User: Which surface of the target does this minibinder cover? The target is a MaoC-like domain-containing protein from Hyphomicrobiales.

Target sequence: MDEPFGVTLEGLNVSRLFPVTAENVSDFVRLSGDDYEAHTDPDFMARSSFGRLIAHGALLVGYMSAVGTMAIRAAQARGNRDVPVSLGYDRLRFVAPVFFGDTVTASYTIKSVDEARRRSLADVAVVNQHGVTVAVAEHVMKWMNTDAKEG

Starting binder, 85 residues: MRIRVTLRRLRGRAVRATAEVLDADGIVLERVTVNWPSVQALAKAMEPYPAEFKDRAPPDGTPEEKAQAEIDFVAFLADYRRRRQ

Predicted starting complex, target first:
Amino acid sequence: MDEPFGVTLEGLNVSRLFPVTAENVSDFVRLSGDDYEAHTDPDFMARSSFGRLIAHGALLVGYMSAVGTMAIRAAQARGNRDVPVSLGYDRLRFVAPVFFGDTVTASYTIKSVDEARRRSLADVAVVNQHGVTVAVAEHVMKWMNTDAKEG
Amino acid sequence: MRIRVTLRRLRGRAVRATAEVLDADGIVLERVTVNWPSVQALAKAMEPYPAEFKDRAPPDGTPEEKAQAEIDFVAFLADYRRRRQ
Repeated sequence: MDEPFGVTLEGLNVSRLFPVTAENVSDFVRLSGDDYEAHTDPDFMARSSFGRLIAHGALLVGYMSAVGTMAIRAAQARGNRDVPVSLGYDRLRFVAPVFFGDTVTASYTIKSVDEARRRSLADVAVVNQHGVTVAVAEHVMKWMNTDAKEG
Repeated sequence: MRIRVTLRRLRGRAVRATAEVLDADGIVLERVTVNWPSVQALAKAMEPYPAEFKDRAPPDGTPEEKAQAEIDFVAFLADYRRRRQ
């Protein structure tokens, strides 16, 4: 019998650096349809208090999802064979702008596990190259037992 | 690209392993920290890797010698993982 599901998550912390390029933002505009001028119109933003184009907050949630996958792979390395499913992000906040050309680091830290419900709660944060927090959330993951799924 | 690994002893035989992937300028691109119930458990999880990799377990020595051995070990591991991605 492999380790209990929660043991594979103990002390788990992962992070990854993401460059925020004009190309990445342009791709997100095309993918999402979110073409608001804050993300597309330099002249509009030059007249704003921001001064420059900014990335979508929703793009940063994509980076949160990517580090969630890193956490899954770390748990798999510890022996976890569940099929994880994201249940959502609680208290998601975008707390500072991300400009084109910034680099951000997204991190994912397991804070607690609910063994009975097979859920984990993680703190998720995105921080720019200057150490400024730009986004935060709590992520809920459900760890579906593969034996139960087949049964 | 370089891999830096550090181990921290926890209660009992448990260890906390942090692996960092760095670019040529020393910028951390990725970091993975995982608790293991023992160094043996970590070593067993790495059994699929080549035999010469297993034989490079960190030696007793100065902190600098241990850090270099750990870097060599994880550099090999990270290259293996990337080829599988």

Expert: It covers an exposed strand of the target, N13 to L17, the loop leading into it, and a neighbouring helical face bearing M70, A77 and R78. The binder's third strand lies alongside the target's, with binder L29, R31 and T33 making backbone hydrogen bonds to target L17, S15 and N13. The structures and outcomes here are all computed, and nothing is measured.

User: What does R16→K do in the binder?

Expert: Binder R16, on the second strand, rests against target G11 and hydrogen-bonds to its backbone. With lysine, predicted affinity is higher. K16 only grazes G11, but binder N35 gains a backbone hydrogen bond with target E10. The smaller side chain may let the strand pairing extend into the target's loop. This becomes the best design so far.

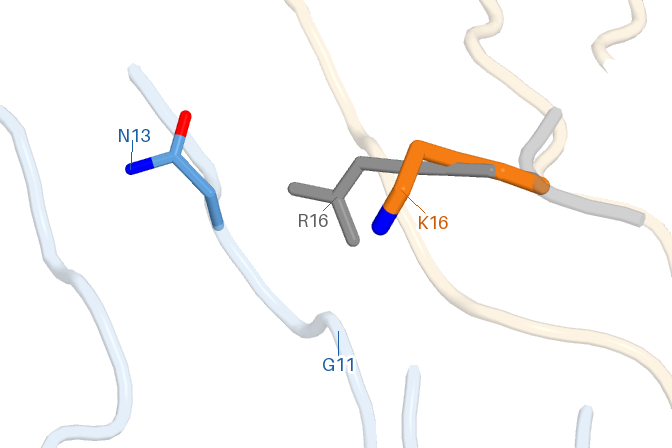
R16→K near target G11 and N13, with the old side chain in gray, the new one in orange and target residues in blue. Throughout, dashed lines are the polar contacts of just the one model drawn; the discussion ignores those that don't recur across predictions.

User: What about N35→Y on top of that?

Expert: Binder N35, on the third strand, lies against target E10 and uses its backbone to hydrogen-bond with E10 and R78. Tyrosine is expected to hurt. It keeps those interactions and also reaches target G11, so no lost contact explains the result. Perhaps a bulky ring sits less comfortably beside this loop. N35 stays.

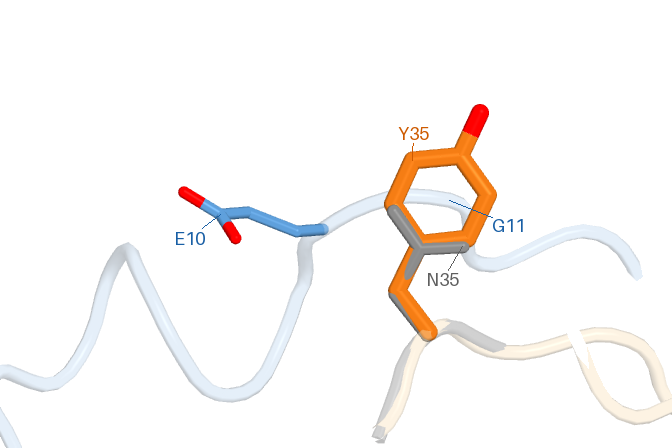
N35→Y beside target E10 and G11.

User: And A19→L + V34→L?

Expert: Binder A19, on the second strand, has no consistent contact with the target, while V34, on the third, touches target L12 and R78. Together the substitutions raise predicted affinity, and both are carried forward. L34 keeps valine's partners and adds target L9 and A74, suggesting that the longer side chain better fills a hydrophobic hollow between loop and helices. L19 stays off the interface but could affect the binder's own packing, so neither substitution can take the credit alone.

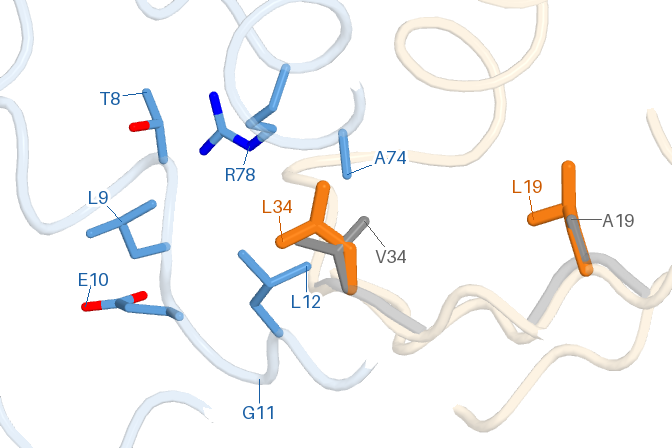
A19→L + V34→L, with target residues including L9, L12, A74 and R78.

User: How does W36→F fare?

Expert: Binder W36, at the end of the third strand, leans on A77 and R78 of the target helix. Predicted affinity is lower with phenylalanine. It still meets R78 but loses A77, probably because the smaller ring cannot span as much of the helix. Tryptophan is retained.

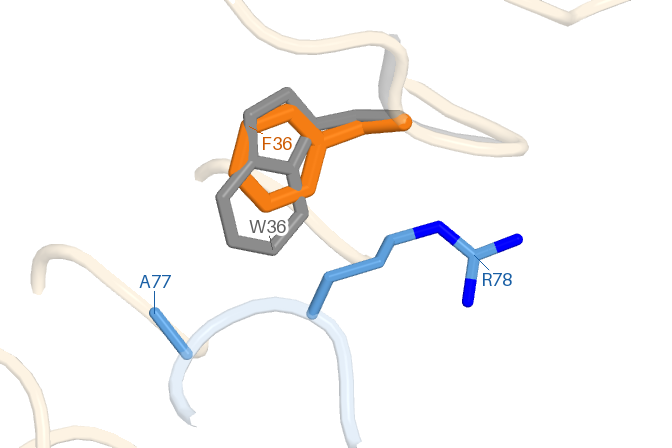
W36→F with target A77 and R78.

User: What if N35→Y is made now, with the new leucines present?

Expert: Binder N35 still contacts target E10 and makes its backbone bonds to E10 and R78. Against the best design so far, tyrosine again lowers predicted affinity. As before, it preserves these interactions and adds target G11, so the leucines do not appear to change what this position prefers. The substitution is dropped.

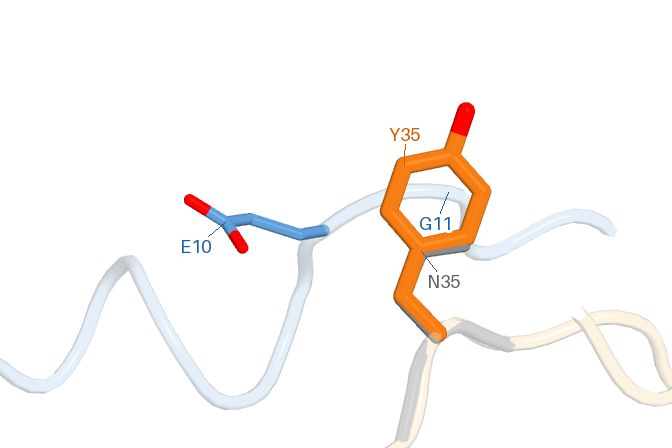
N35→Y in the leucine-bearing design, near target E10 and G11.

User: What happens with T33→Q + W36→I?

Expert: Binder T33 pairs with the backbone of target N13, and W36 covers target A77 and R78. This design is expected to hurt a great deal, and it is set aside. Q33 keeps the pairing and rests against N13, but I36 loses A77, and binder L34 slips away from target L9. Removing tryptophan is a plausible cause, given the phenylalanine result, although this design cannot separate the substitutions.

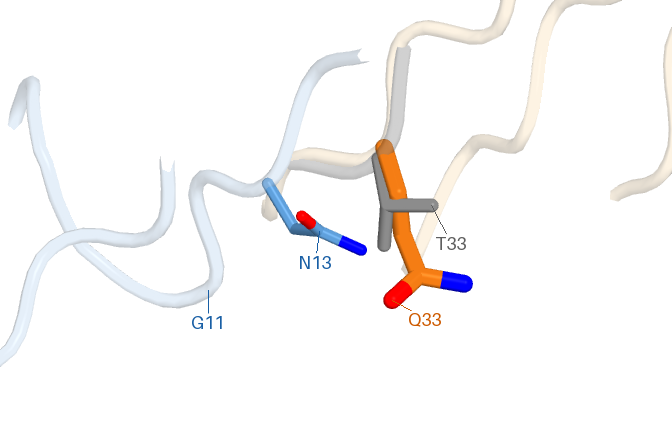
T33→Q near target G11 and N13.

User: How about N35→H + P37→D?

Expert: Binder N35 sits against target E10, and P37, in the loop after the third strand, touches target R78. Predicted affinity falls sharply, so neither substitution is kept. H35 holds the backbone bonds and adds target G11. D37 forms a salt bridge with R78 but also comes close to the negative charge of target E3. Repulsion, the loss of proline's rigidity or the loss of asparagine could each outweigh the new bridge.

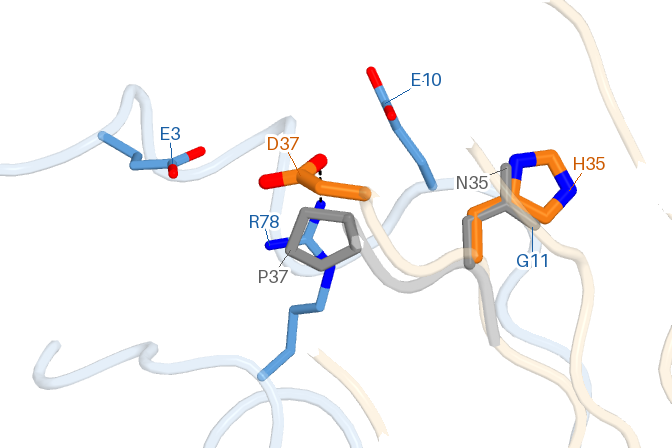
N35→H + P37→D with target E3, E10, G11 and R78.

User: What does K54→Y do?

Expert: Binder K54 is on the fourth strand and makes no lasting contact with the target. Tyrosine is expected to help, and it joins the best design so far. Y54 does not engage the target either, so the contacts offer no explanation. Tyrosine generally suits β-strands and might steady the binder's fold, but that is conjecture.

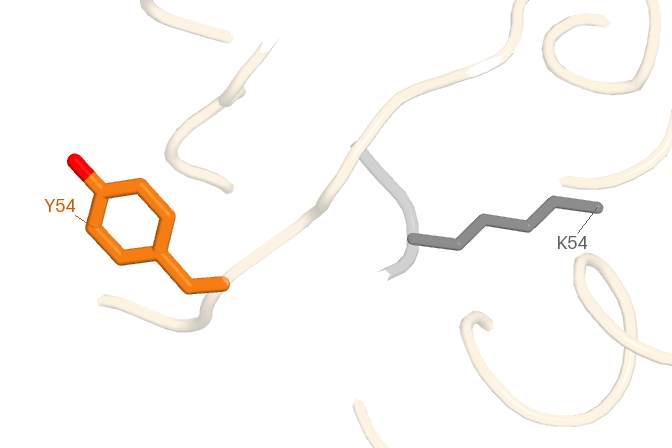
K54→Y, with the old binder laid onto the new pose and no target residue near enough to draw.

User: And A45→K?

Expert: Binder A45, in the first helix, just brushes target A77. The lysine design has lower predicted affinity, and alanine stays. K45 makes fuller contact with A77, but that small nonpolar residue offers nothing to its charge. The cost of confining a long, charged side chain may exceed the value of the contact.

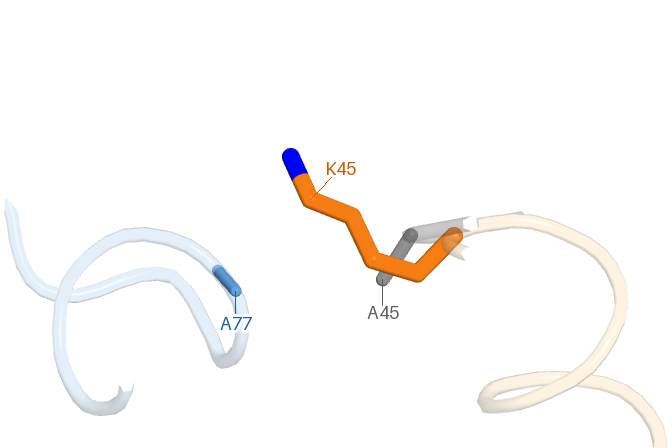
A45→K next to target A77.

User: What about P37→V?

Expert: Binder P37 lies against target R78 from its loop. With valine, predicted affinity is much lower. V37 has no stable contact with the target. Proline restricts the backbone, and it probably holds this loop against the helix in a way that the similarly sized valine cannot. P37 remains.

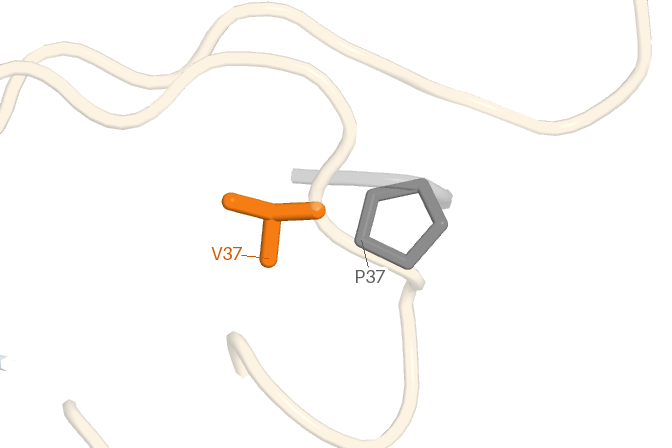
P37→V, with the old binder laid onto the new pose and no target residue within drawing range.

User: How does E30→M turn out?

Expert: Binder E30, on the third strand, forms a salt bridge with target R16 and lies against both R16 and M70. Methionine is expected to hurt severely and is not adopted. The prediction cannot place this binder reliably, so its new contacts are unknown. Losing the charge that complements R16 is a reasonable suspect.

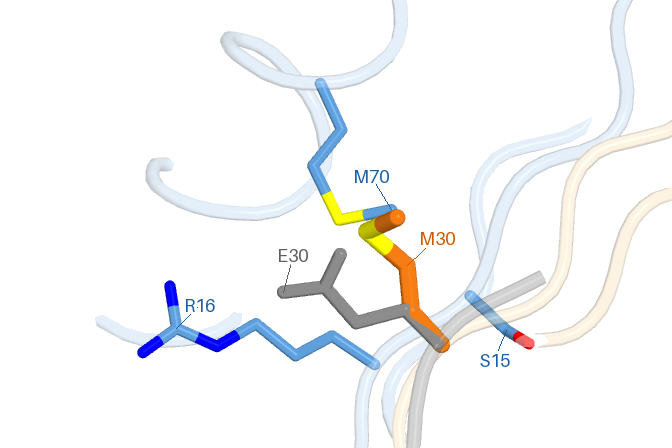
E30→M with target S15, R16 and M70.

User: And R31→Q, next door?

Expert: Binder R31 pairs through its backbone with target S15. Predicted affinity is about the same with glutamine. Q31 keeps the pairing and adds hydrogen bonds to target N13 and S15, while binder T33 settles against N13. Such bonds may simply replace bonds to water, for little net gain. The best design so far keeps R31.

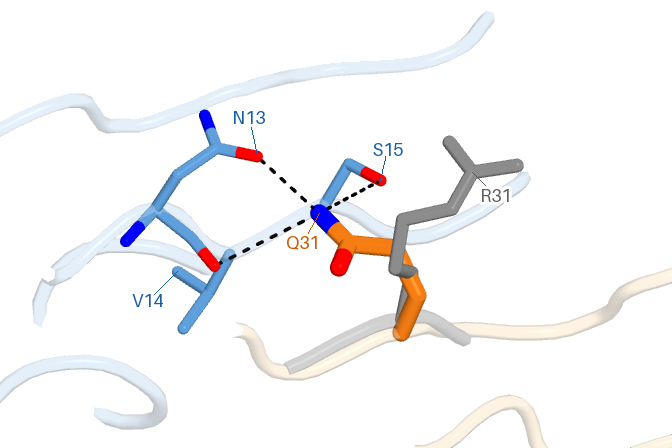
R31→Q alongside target N13, V14 and S15.

User: What is the effect of N35→S?

Expert: Binder N35 touches target E10, with backbone bonds to E10 and R78. Serine brings a large drop in predicted affinity, so asparagine stays. S35 makes the same contacts, which leaves the drop unexplained. Since both smaller and larger replacements fare poorly, bulk alone cannot be the reason. Asparagine readily adopts unusual backbone angles and may support the local shape here.

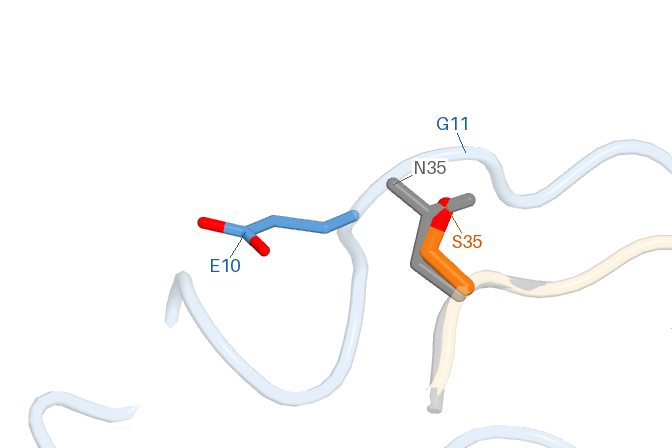
N35→S beside target E10 and G11.

User: What about E30→Q + L34→F?

Expert: Binder E30 has its salt bridge to target R16 and touches M70, while L34 nestles among target L9, L12, A74 and R78. The pair is expected to hurt and is not carried forward. Q30 still touches R16 and M70 but has no salt bridge. F34 keeps leucine's partners and adds target T8, E10 and A75. The missing charge, crowding by the ring, or both could be responsible.

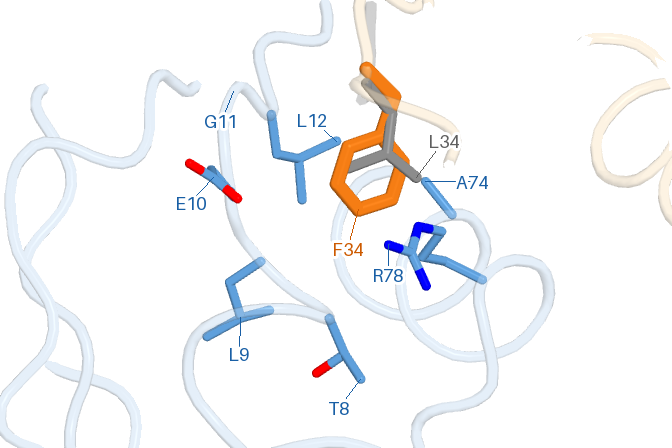
L34→F among target residues including T8, L9, L12, A74 and R78.

User: And T33→Q + L34→Q?

Expert: Binder T33 pairs with target N13, and L34 contacts target L9, L12, A74 and R78. Predicted affinity hardly moves, and the best design so far stands. Q33 keeps the pairing. Q34 loses L9 and R78 but still touches L12 and A74, hydrogen-bonding to the backbone of A74, while binder P37 loses its contact with R78. The new bond may offset the lost packing, though Q33 could also contribute. This result also hints that W36→I is the costlier half of the earlier pair containing T33→Q.

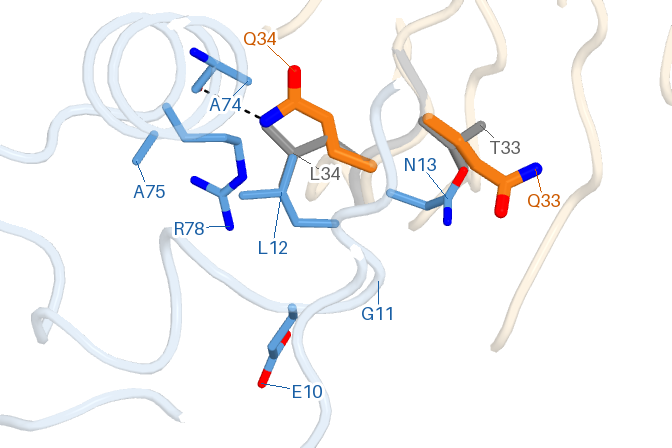
T33→Q + L34→Q with target residues including L12, N13, A74 and R78.

User: How does E30→D compare?

Expert: Binder E30 pairs its charge with target R16 and rests against R16 and M70. Aspartate leaves predicted affinity essentially unchanged. The shorter side chain gives up the packing against R16 but keeps the salt bridge and the M70 contact. Taken with the methionine and glutamine designs, this suggests that negative charge matters more here than length. E30 is retained.

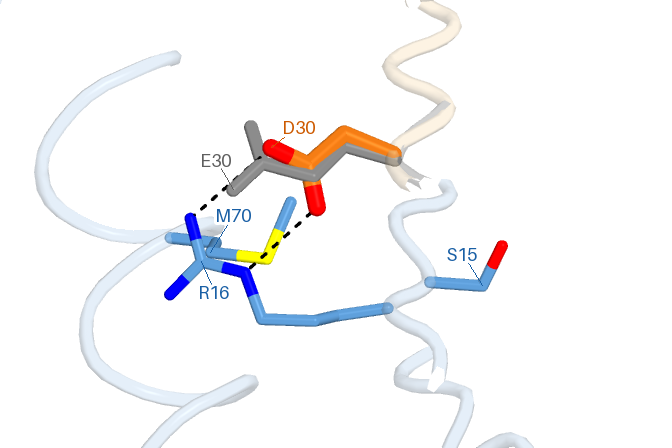
E30→D with target S15, R16 and M70.

User: What does I27→T do?

Expert: Binder I27, in the loop before the third strand, makes only glancing contact with target L17. Threonine is expected neither to help nor to hurt. It skims L17 just as lightly, so this position probably lies too near the rim for the change in polarity to matter. I27 stays.

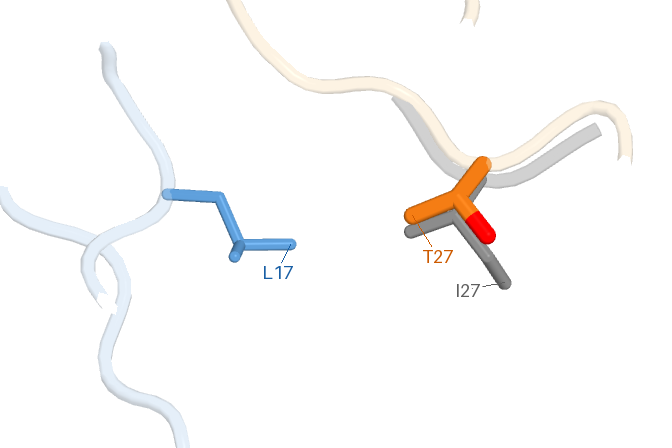
I27→T near target L17.

User: Which design is best overall?

Expert: It is the one carrying R16→K + A19→L + V34→L + K54→Y. Its predicted affinity is much higher than that of the starting binder, and its interface is modelled with confidence.

Final sequence: MRIRVTLRRLRGRAVKATLEVLDADGIVLERVTLNWPSVQALAKAMEPYPAEFYDRAPPDGTPEEKAQAEIDFVAFLADYRRRRQ

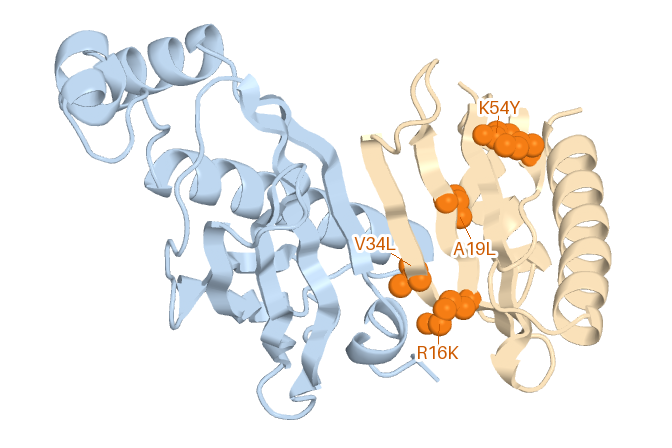
The whole final complex, with the target in pale blue, the binder in pale orange and side chains that differ from the start as orange spheres.

User: So what does this target want from a binder?

Expert: The predictions favor a strand that pairs with the target's exposed edge, running through binder positions 29, 31, 33 and 35 opposite target L17, S15, N13 and E10. Along it, they favor an acidic side chain at binder position 30, either glutamate or aspartate, facing target R16, and the best design keeps V32 against target V14. Leucine at 34 reaches the hollow around target L9, L12 and A74, although its gain comes together with L19, and glutamine is tolerated there alongside Q33.

Next, they favor asparagine at binder position 35, a broad tryptophan ring at 36 across target A77 and R78, and proline at 37. Away from the main contacts, they prefer lysine at binder position 16 and tyrosine at 54, possibly for indirect reasons.

They argue against removing the charge at 30, shrinking W36, replacing N35 or P37, or putting lysine at 45. Extra contacts alone are a poor guide, since several designs touch more of the target with no rise in predicted affinity.